# Fitting an antibody to a DUF5776 domain

How can an antibody grip a surface that is part oily and part charged? On this DUF5776 domain-containing protein from Intestinibacter bartlettii, hydrophobic side chains lie among lysines and polar loops. A binder must cover the former without leaving buried polar groups unpaired.

Target sequence: MDMARCMNKRAFANFIMRKIIHNVKFHSSPDFGKTSVIGIAKAGKIFTIVDFVKRDGTDMYRLKSGVYITASKRYVVDFWA

Starting antibody Fv: VH: QVQLVQSGAEVKKPGSSVKVSCKASGGSLGGSFLSWVRQAPGQGLEWMGWILPGDDFTNYAQKFQGRVIITADESSNTAYMELNSLKSEDTAVYYCAKNIYKSKKIGRGYLTTSSEIWGQGTMVTVSS VL: DIVLTQTPLSLPVSLGDQASISCRSSQSLLDDDGFTFLHWYLQKPGQSPKLLIYKVSNRASGVPDRFSGSGSGTDFTLKISRVEAEDLGVYFCSQSKDNDSITFGAGTKLELK

Computed backbone of the complex, before any changes:
């Protein structure tokens, strides 16, 4: 059995899943500028992260839907199912 | 140019369910919220909920919580709204609507402009 | 729920008039980060609503510059500097503060005298 597949569902999901613990903004592009803000992501929501984008200062996560949120640990934490 | 094309009109009996489709063409269903809004004859607009396609993340208006299910299927580029336990007051035109964002990189950031497209509407009539 | 109150509910005009429509919110639409998600729509008879103005004052693509939006907090205004025949219909304001309880005003019918 392929190690990646076995490590896989639970362990992999835990590494790529995040929980929002304080309200954050959804962004249409990987930047914190005002015009990229398209809505709010409520605390308590859990997302799968498909990409990590390096920024000057706080980095961003890209979600499966193609929108972005902050990667700040003050707002978004690892989620273990 | 993105277009939203909805399924055809439906006549339903009270207590039944309806599932309306909203197919995107000329662009992806993802990248923004897709909302469902209804309008009873001669009345104003009433938001039902939205979905963030791909994340299966939904938010429903309290009035419809427990009766509405909004889904999206990325492979067919189609969103759905299902309304259960239909009543005569659910008679309305049902619309899907989607934000379109255009982002242009400027320096180290982006400038984003917004527009919105609406489906043509689906008349759902609930009568005994 | 945030209630949006539009005035007037009916606005009779002559072509070429200036028109002004008010939208008042039951609570401030200014969020903690300085955003205000207040939008304006026009619905012509037999058509889907069309976005005119988003985030208080930004015209959507293809919307003529005779339309302008302004306001802050709880009080918002849509102005049409010179009403044309294609501007007739019902105007709705809408708010999407925190995007979890979107509401619309009851509408203002812009119609010929």

Residues are numbered sequentially along each chain. All structures and binding effects here come from computation, and none is measured. Each mutant is built on and compared with the running best, initially the starting Fv.

## Heavy-chain G31Y and light-chain F37L

What happens when CDR-H1 gains a ring and CDR-L1 loses one?

Predicted binding is much weaker, with no reliable pose. Heavy-chain G31 originally hydrogen bonds to target S65, backbone to backbone, while light-chain F37 only grazes target V37. Tyrosine may crowd that close backbone approach, but either swap could be responsible.

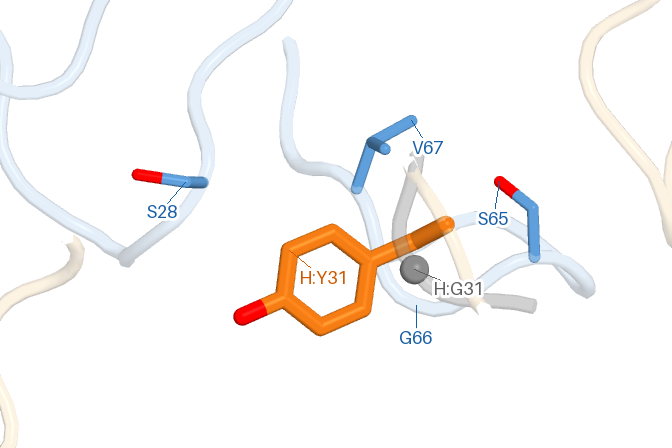
Heavy-chain G31Y near target S65 and V67, with the old side chain gray, the new one orange and target residues blue. The close-ups each come from a single predicted structure, whose polar contacts are dashed; the discussion ignores those that don't recur across predictions.

## Heavy-chain L52V and light-chain F37S

How do smaller side chains in CDR-H2 and CDR-L1 fare?

The pair is predicted to destabilize the complex severely. The original heavy-chain L52 lies against target F26, S65 and V67. Valine has less reach, and serine removes the light-chain ring, but the mutant's placement is too uncertain to show which matters.

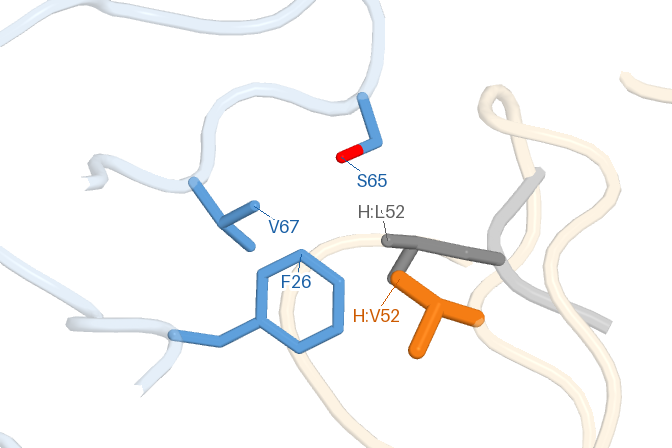
Heavy-chain L52V beside target F26, S65 and V67.

## Heavy-chain G54V, Y101F and T112Q

What comes of valine in CDR-H2 with phenylalanine and glutamine in CDR-H3?

Predicted binding is weaker. V54 meets target K64 more fully than glycine does, and F101 keeps tyrosine's contacts with target S28 and I38. Q112 trades threonine's packing against target T35 for hydrogen bonds to target S28 and the T35 and S36 backbone. Those bonds may not repay the cost of fixing a flexible side chain, or valine may strain its loop.

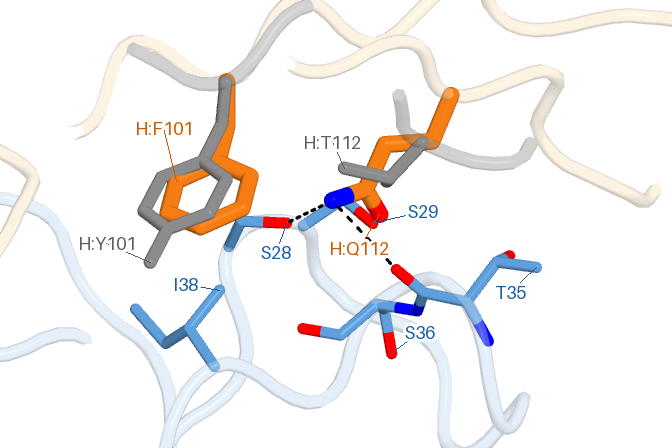
Heavy-chain T112Q and Y101F with target S28, T35, S36 and I38.

## Heavy-chain F33H and D55S

What if CDR-H1 takes a polar ring and CDR-H2 gives up an acid?

The modelled complex is strongly destabilized and has no trustworthy arrangement. In the running best, F33 covers target F26, I38 and G39, while D55 hydrogen bonds to the target's S65 side chain and K64–S65 backbone. Histidine is less hydrophobic and serine shorter and uncharged, so both patches could suffer.

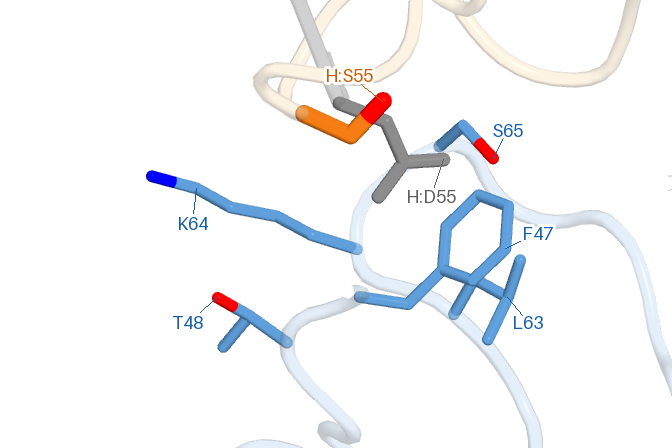
Heavy-chain D55S near target L63, K64 and S65.

## Heavy-chain Y101F and light-chain D33Y

What follows from removing a CDR-H3 hydroxyl and making a CDR-L1 acid aromatic?

Binding is predicted to weaken. Heavy-chain F101 again preserves the contacts with target S28 and I38. Light-chain Y33 still rests against target K25 but cannot form aspartate's salt bridge, making the lost charge pair the likelier cause.

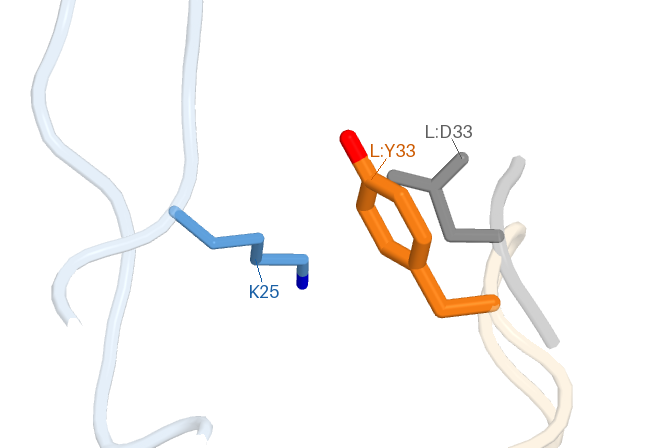
Light-chain D33Y beside target K25.

## Heavy-chain G54S and F57M, light-chain D33W

How does the complex respond to serine and methionine in CDR-H2 plus tryptophan in CDR-L1?

Predicted binding falls sharply, and no dependable pose emerges. Tryptophan cannot pair with the charge of target K25, and methionine replaces a ring lying against target F26, K45 and F47. Heavy-chain G54 has little contact to lose, though its flexibility could matter. The effects cannot be separated.

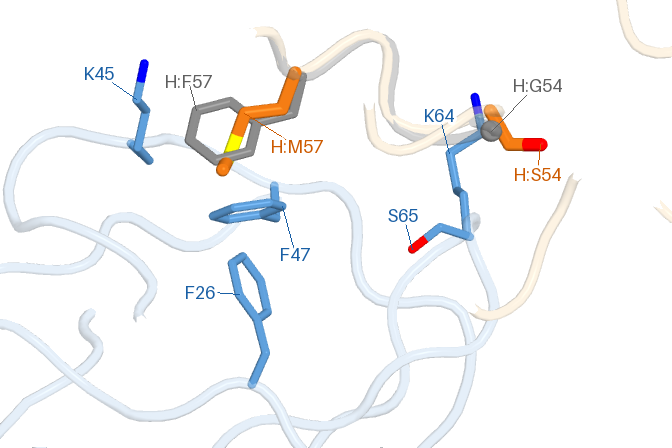
Heavy-chain F57M and G54S with target F26, K45, F47, K64 and S65.

## Heavy-chain L52S, F57Y and G109N

What does added polarity across CDR-H2 and CDR-H3 do?

Predicted binding is essentially unchanged, so the running best stays. S52 gives up leucine's contacts with target F26 and V67, while Y57 keeps phenylalanine's partners. N109 settles against target D31 and hydrogen bonds to target R55, and heavy-chain Y110 gains a backbone hydrogen bond to target D31. These gains may offset the lost packing.

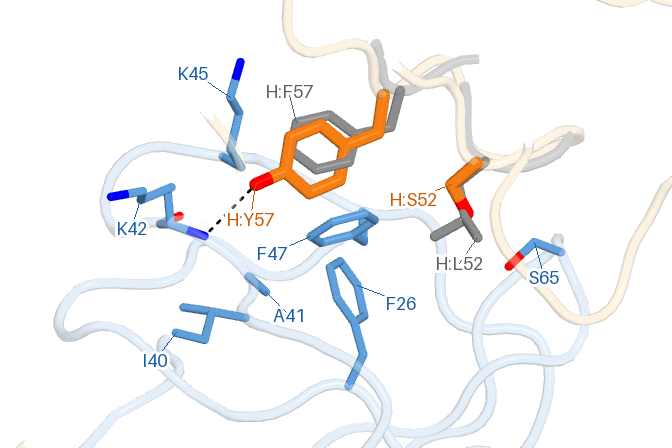
Heavy-chain F57Y and L52S near target F26, K45, F47 and S65.

## Heavy-chain F57D, Y101F and L111S

What is the effect of an acid in CDR-H2 with two trimmed CDR-H3 side chains?

The swaps are predicted to stabilize the complex, and all three enter the running best. D57 loses the ring's contact with target F26 but stays against target K45 and F47, adding a salt bridge to K45. F101 keeps its partners, and S111 largely withdraws from target T35. The new charge pair is a plausible explanation, though it is not tested alone.

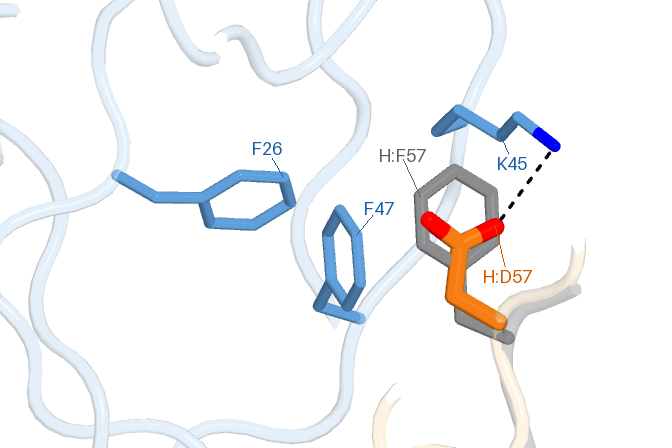
Heavy-chain F57D with target F26, K45 and F47.

## Heavy-chain L52Q and P53H, light-chain D100E

How do polar CDR-H2 replacements combine with a longer CDR-L3 acid?

Predicted binding is far weaker. Heavy-chain Q52 hydrogen bonds to target S65 but leaves target V67, and H53 stays peripheral. Light-chain E100 loses aspartate's salt bridge to target K42, suggesting that length matters alongside charge. Light-chain F37 gains packing, while heavy-chain F33 and D55 lose some.

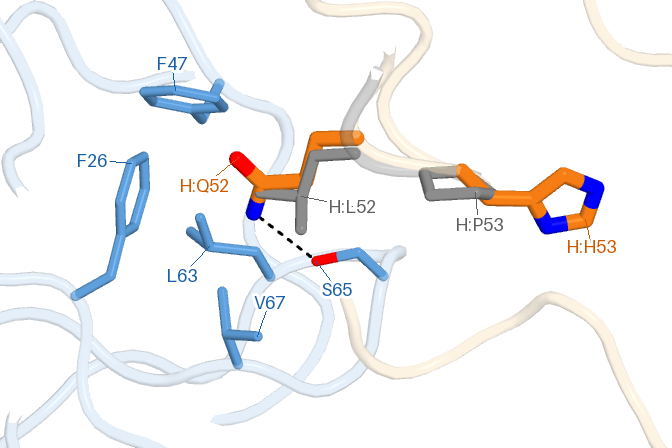
Heavy-chain L52Q and P53H near target F26, S65 and V67.

## Heavy-chain G31V and R108W

What happens with hydrophobic swaps in CDR-H1 and CDR-H3?

The predicted complex is much less stable. V31 retains the backbone hydrogen bond to target S65, whereas W108 loses arginine's backbone bond to target R55. That loss may contribute, as may strain from replacing glycine with a branched residue.

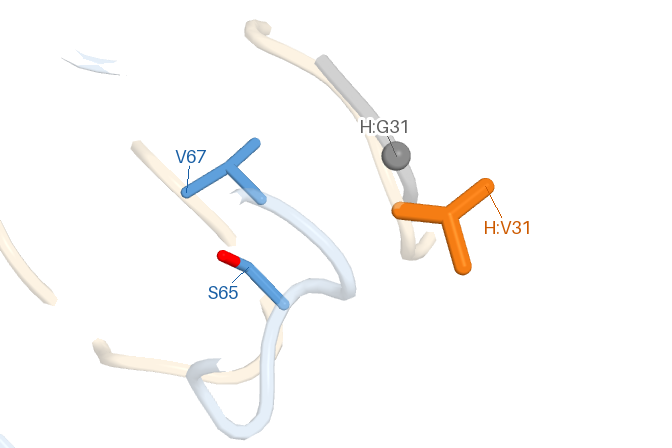
Heavy-chain G31V beside target S65 and V67.

## Heavy-chain D55L and Y110Q, light-chain F35Q

What if an acid becomes leucine and two rings become glutamine?

Predicted binding drops steeply, leaving the pose unresolved. Leucine's side chain cannot reproduce heavy-chain D55's hydrogen bonds around target S65. The glutamines also remove broad surfaces: heavy-chain Y110 normally covers target S29, P30 and D31, and light-chain F35 covers target K25, K34 and V37.

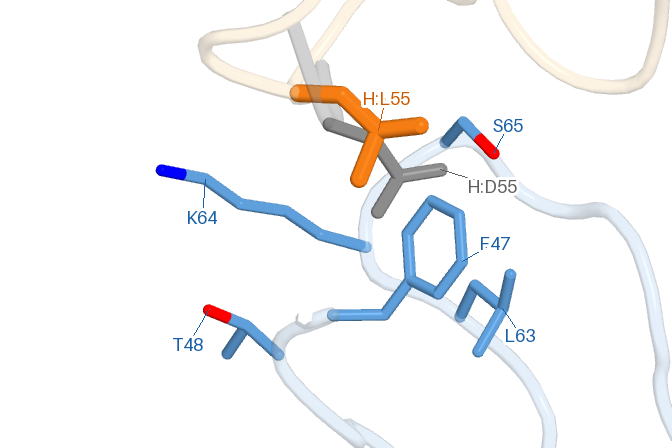
Heavy-chain D55L near target F47, L63, K64 and S65.

## Heavy-chain L52N and light-chain F35P

How do asparagine in CDR-H2 and proline in CDR-L1 fare?

They are predicted to destabilize the complex greatly. Heavy-chain N52 exchanges leucine's packing for a hydrogen bond to target S65, and light-chain P35 retains only target V37. Light-chain F37 and K55 gain contacts, but heavy-chain R108 and T112 lose their bonds to target R55 and T35, suggesting a wider shift in fit.

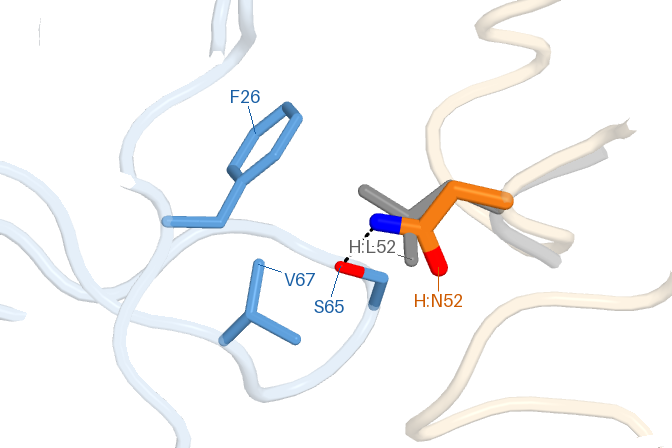
Heavy-chain L52N with target F26, S65 and V67.

## Heavy-chain S32G

What does removing one CDR-H1 side chain do?

Predicted binding is stronger, and this mutant becomes the running best. Both serine and glycine merely brush target V67, but light-chain F37 now rests against target V37. Glycine may let the loop relax and the Fv seat differently; the local contacts do not explain the gain.

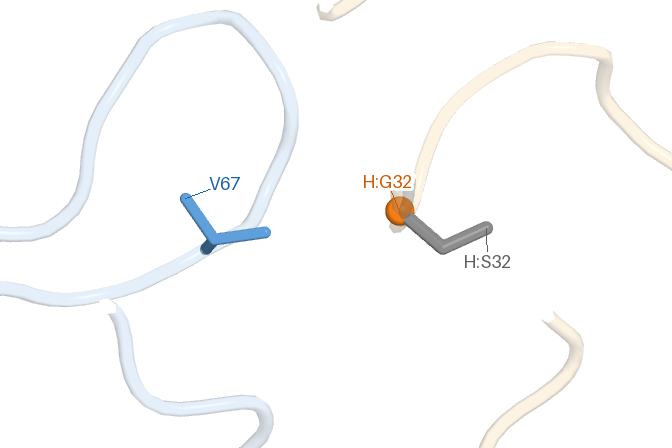
Heavy-chain S32G beside target V67.

## Heavy-chain P53N

What changes when the CDR-H2 proline becomes asparagine?

This swap is predicted to destabilize the complex. Either residue only skims target S65, so contacts offer no explanation. Proline's rigidity may help hold neighboring heavy-chain L52 and D55 in place.

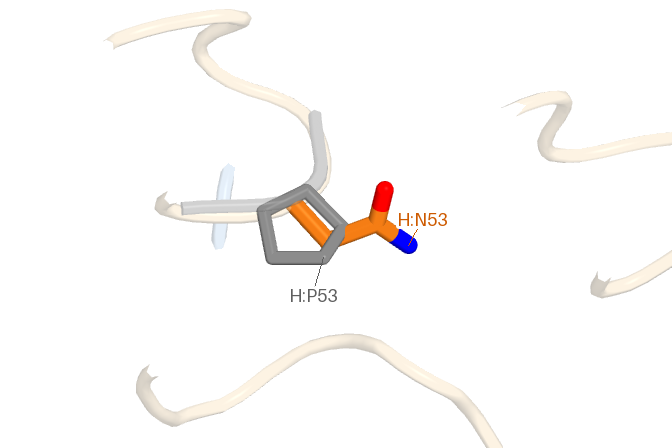
Heavy-chain P53N, with no target residue close enough to draw.

## Heavy-chain G32Y and Y110N

What results from adding a tyrosine to CDR-H1 and removing one from CDR-H3?

Binding is predicted to be much weaker. Y32 reaches target I38 and V67 and hydrogen bonds to the target S28 backbone. However, N110 keeps no lasting contact with the target's S29–D31 loop, and heavy-chain R108 and T112 lose their backbone bonds. CDR-H3 appears to loosen, whether through the missing ring or the added bulk.

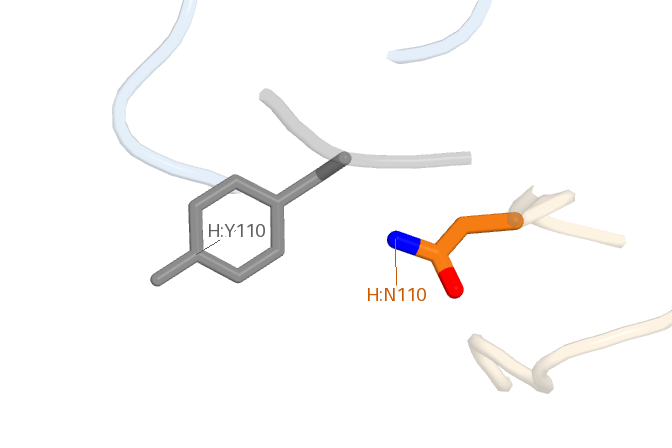
Heavy-chain Y110N, with the old binder laid onto the new pose and no target residue close enough to draw.

## Light-chain K97R and N99G

What do arginine and glycine do in CDR-L3?

Predicted binding is stronger, and both swaps join the running best. R97, like lysine, only grazes target I40. G99 surrenders asparagine's packing against target G39 and I40 and its hydrogen bond to the I40 backbone. Elsewhere, heavy-chain T112 gains a hydrogen bond to target S28, and light-chain F37 gains packing against target K25 as light-chain D33 loses it. A resettled interface may explain the gain, but neither swap can claim it alone.

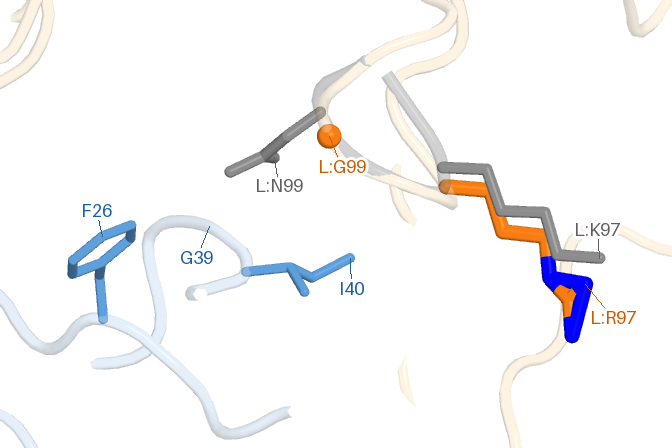
Light-chain N99G and K97R near target F26, G39 and I40.

## What does this target want from a binder?

The overall best carries heavy-chain S32G, F57D, Y101F and L111S with light-chain K97R and N99G. Its predicted binding is far stronger than the starting Fv's, and its interface is modelled confidently.

Final Fv: VH: QVQLVQSGAEVKKPGSSVKVSCKASGGSLGGGFLSWVRQAPGQGLEWMGWILPGDDDTNYAQKFQGRVIITADESSNTAYMELNSLKSEDTAVYYCAKNIFKSKKIGRGYSTTSSEIWGQGTMVTVSS VL: DIVLTQTPLSLPVSLGDQASISCRSSQSLLDDDGFTFLHWYLQKPGQSPKLLIYKVSNRASGVPDRFSGSGSGTDFTLKISRVEAEDLGVYFCSQSRDGDSITFGAGTKLELK

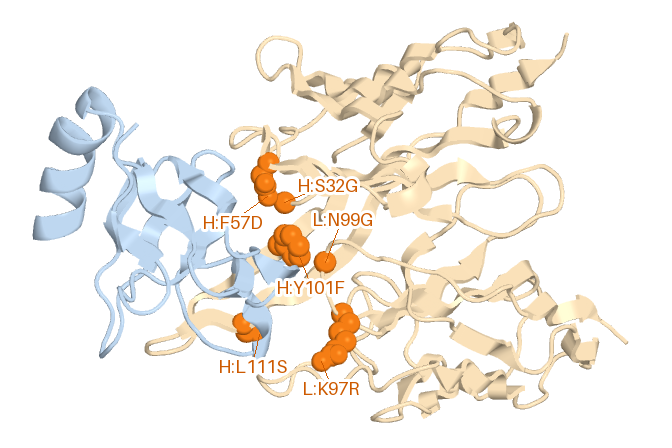
The final complex, with the target pale blue, the binder pale orange and side chains that differ from the start as orange spheres.

The predictions favor aspartates facing the target's lysines: light-chain D31 and D33 at K25, light-chain D100 at K42, and heavy-chain D57 at K45. Heavy-chain D55 and T112 supply short polar side chains for hydrogen bonding around target S65 and S28.

They also favor hydrophobic cover, with heavy-chain F33, L52 and F101 over the target's F26, I38 and V67, heavy-chain Y110 on its S29–D31 loop, and light-chain F35 and F37 around its V37. L52 can give way to serine in one combination without a predicted loss.

For loop shape, the predictions favor heavy-chain G32 and P53, the positions tested singly, and more tentatively heavy-chain G31 and light-chain G99. They argue against adding bulk at heavy-chain 31 and 32, removing or lengthening the paired acids, and trading contact rings for small or polar residues that bring no charge pair. Most of that evidence comes from combined swaps, and new hydrogen bonds repeatedly fail to guarantee stronger predicted binding.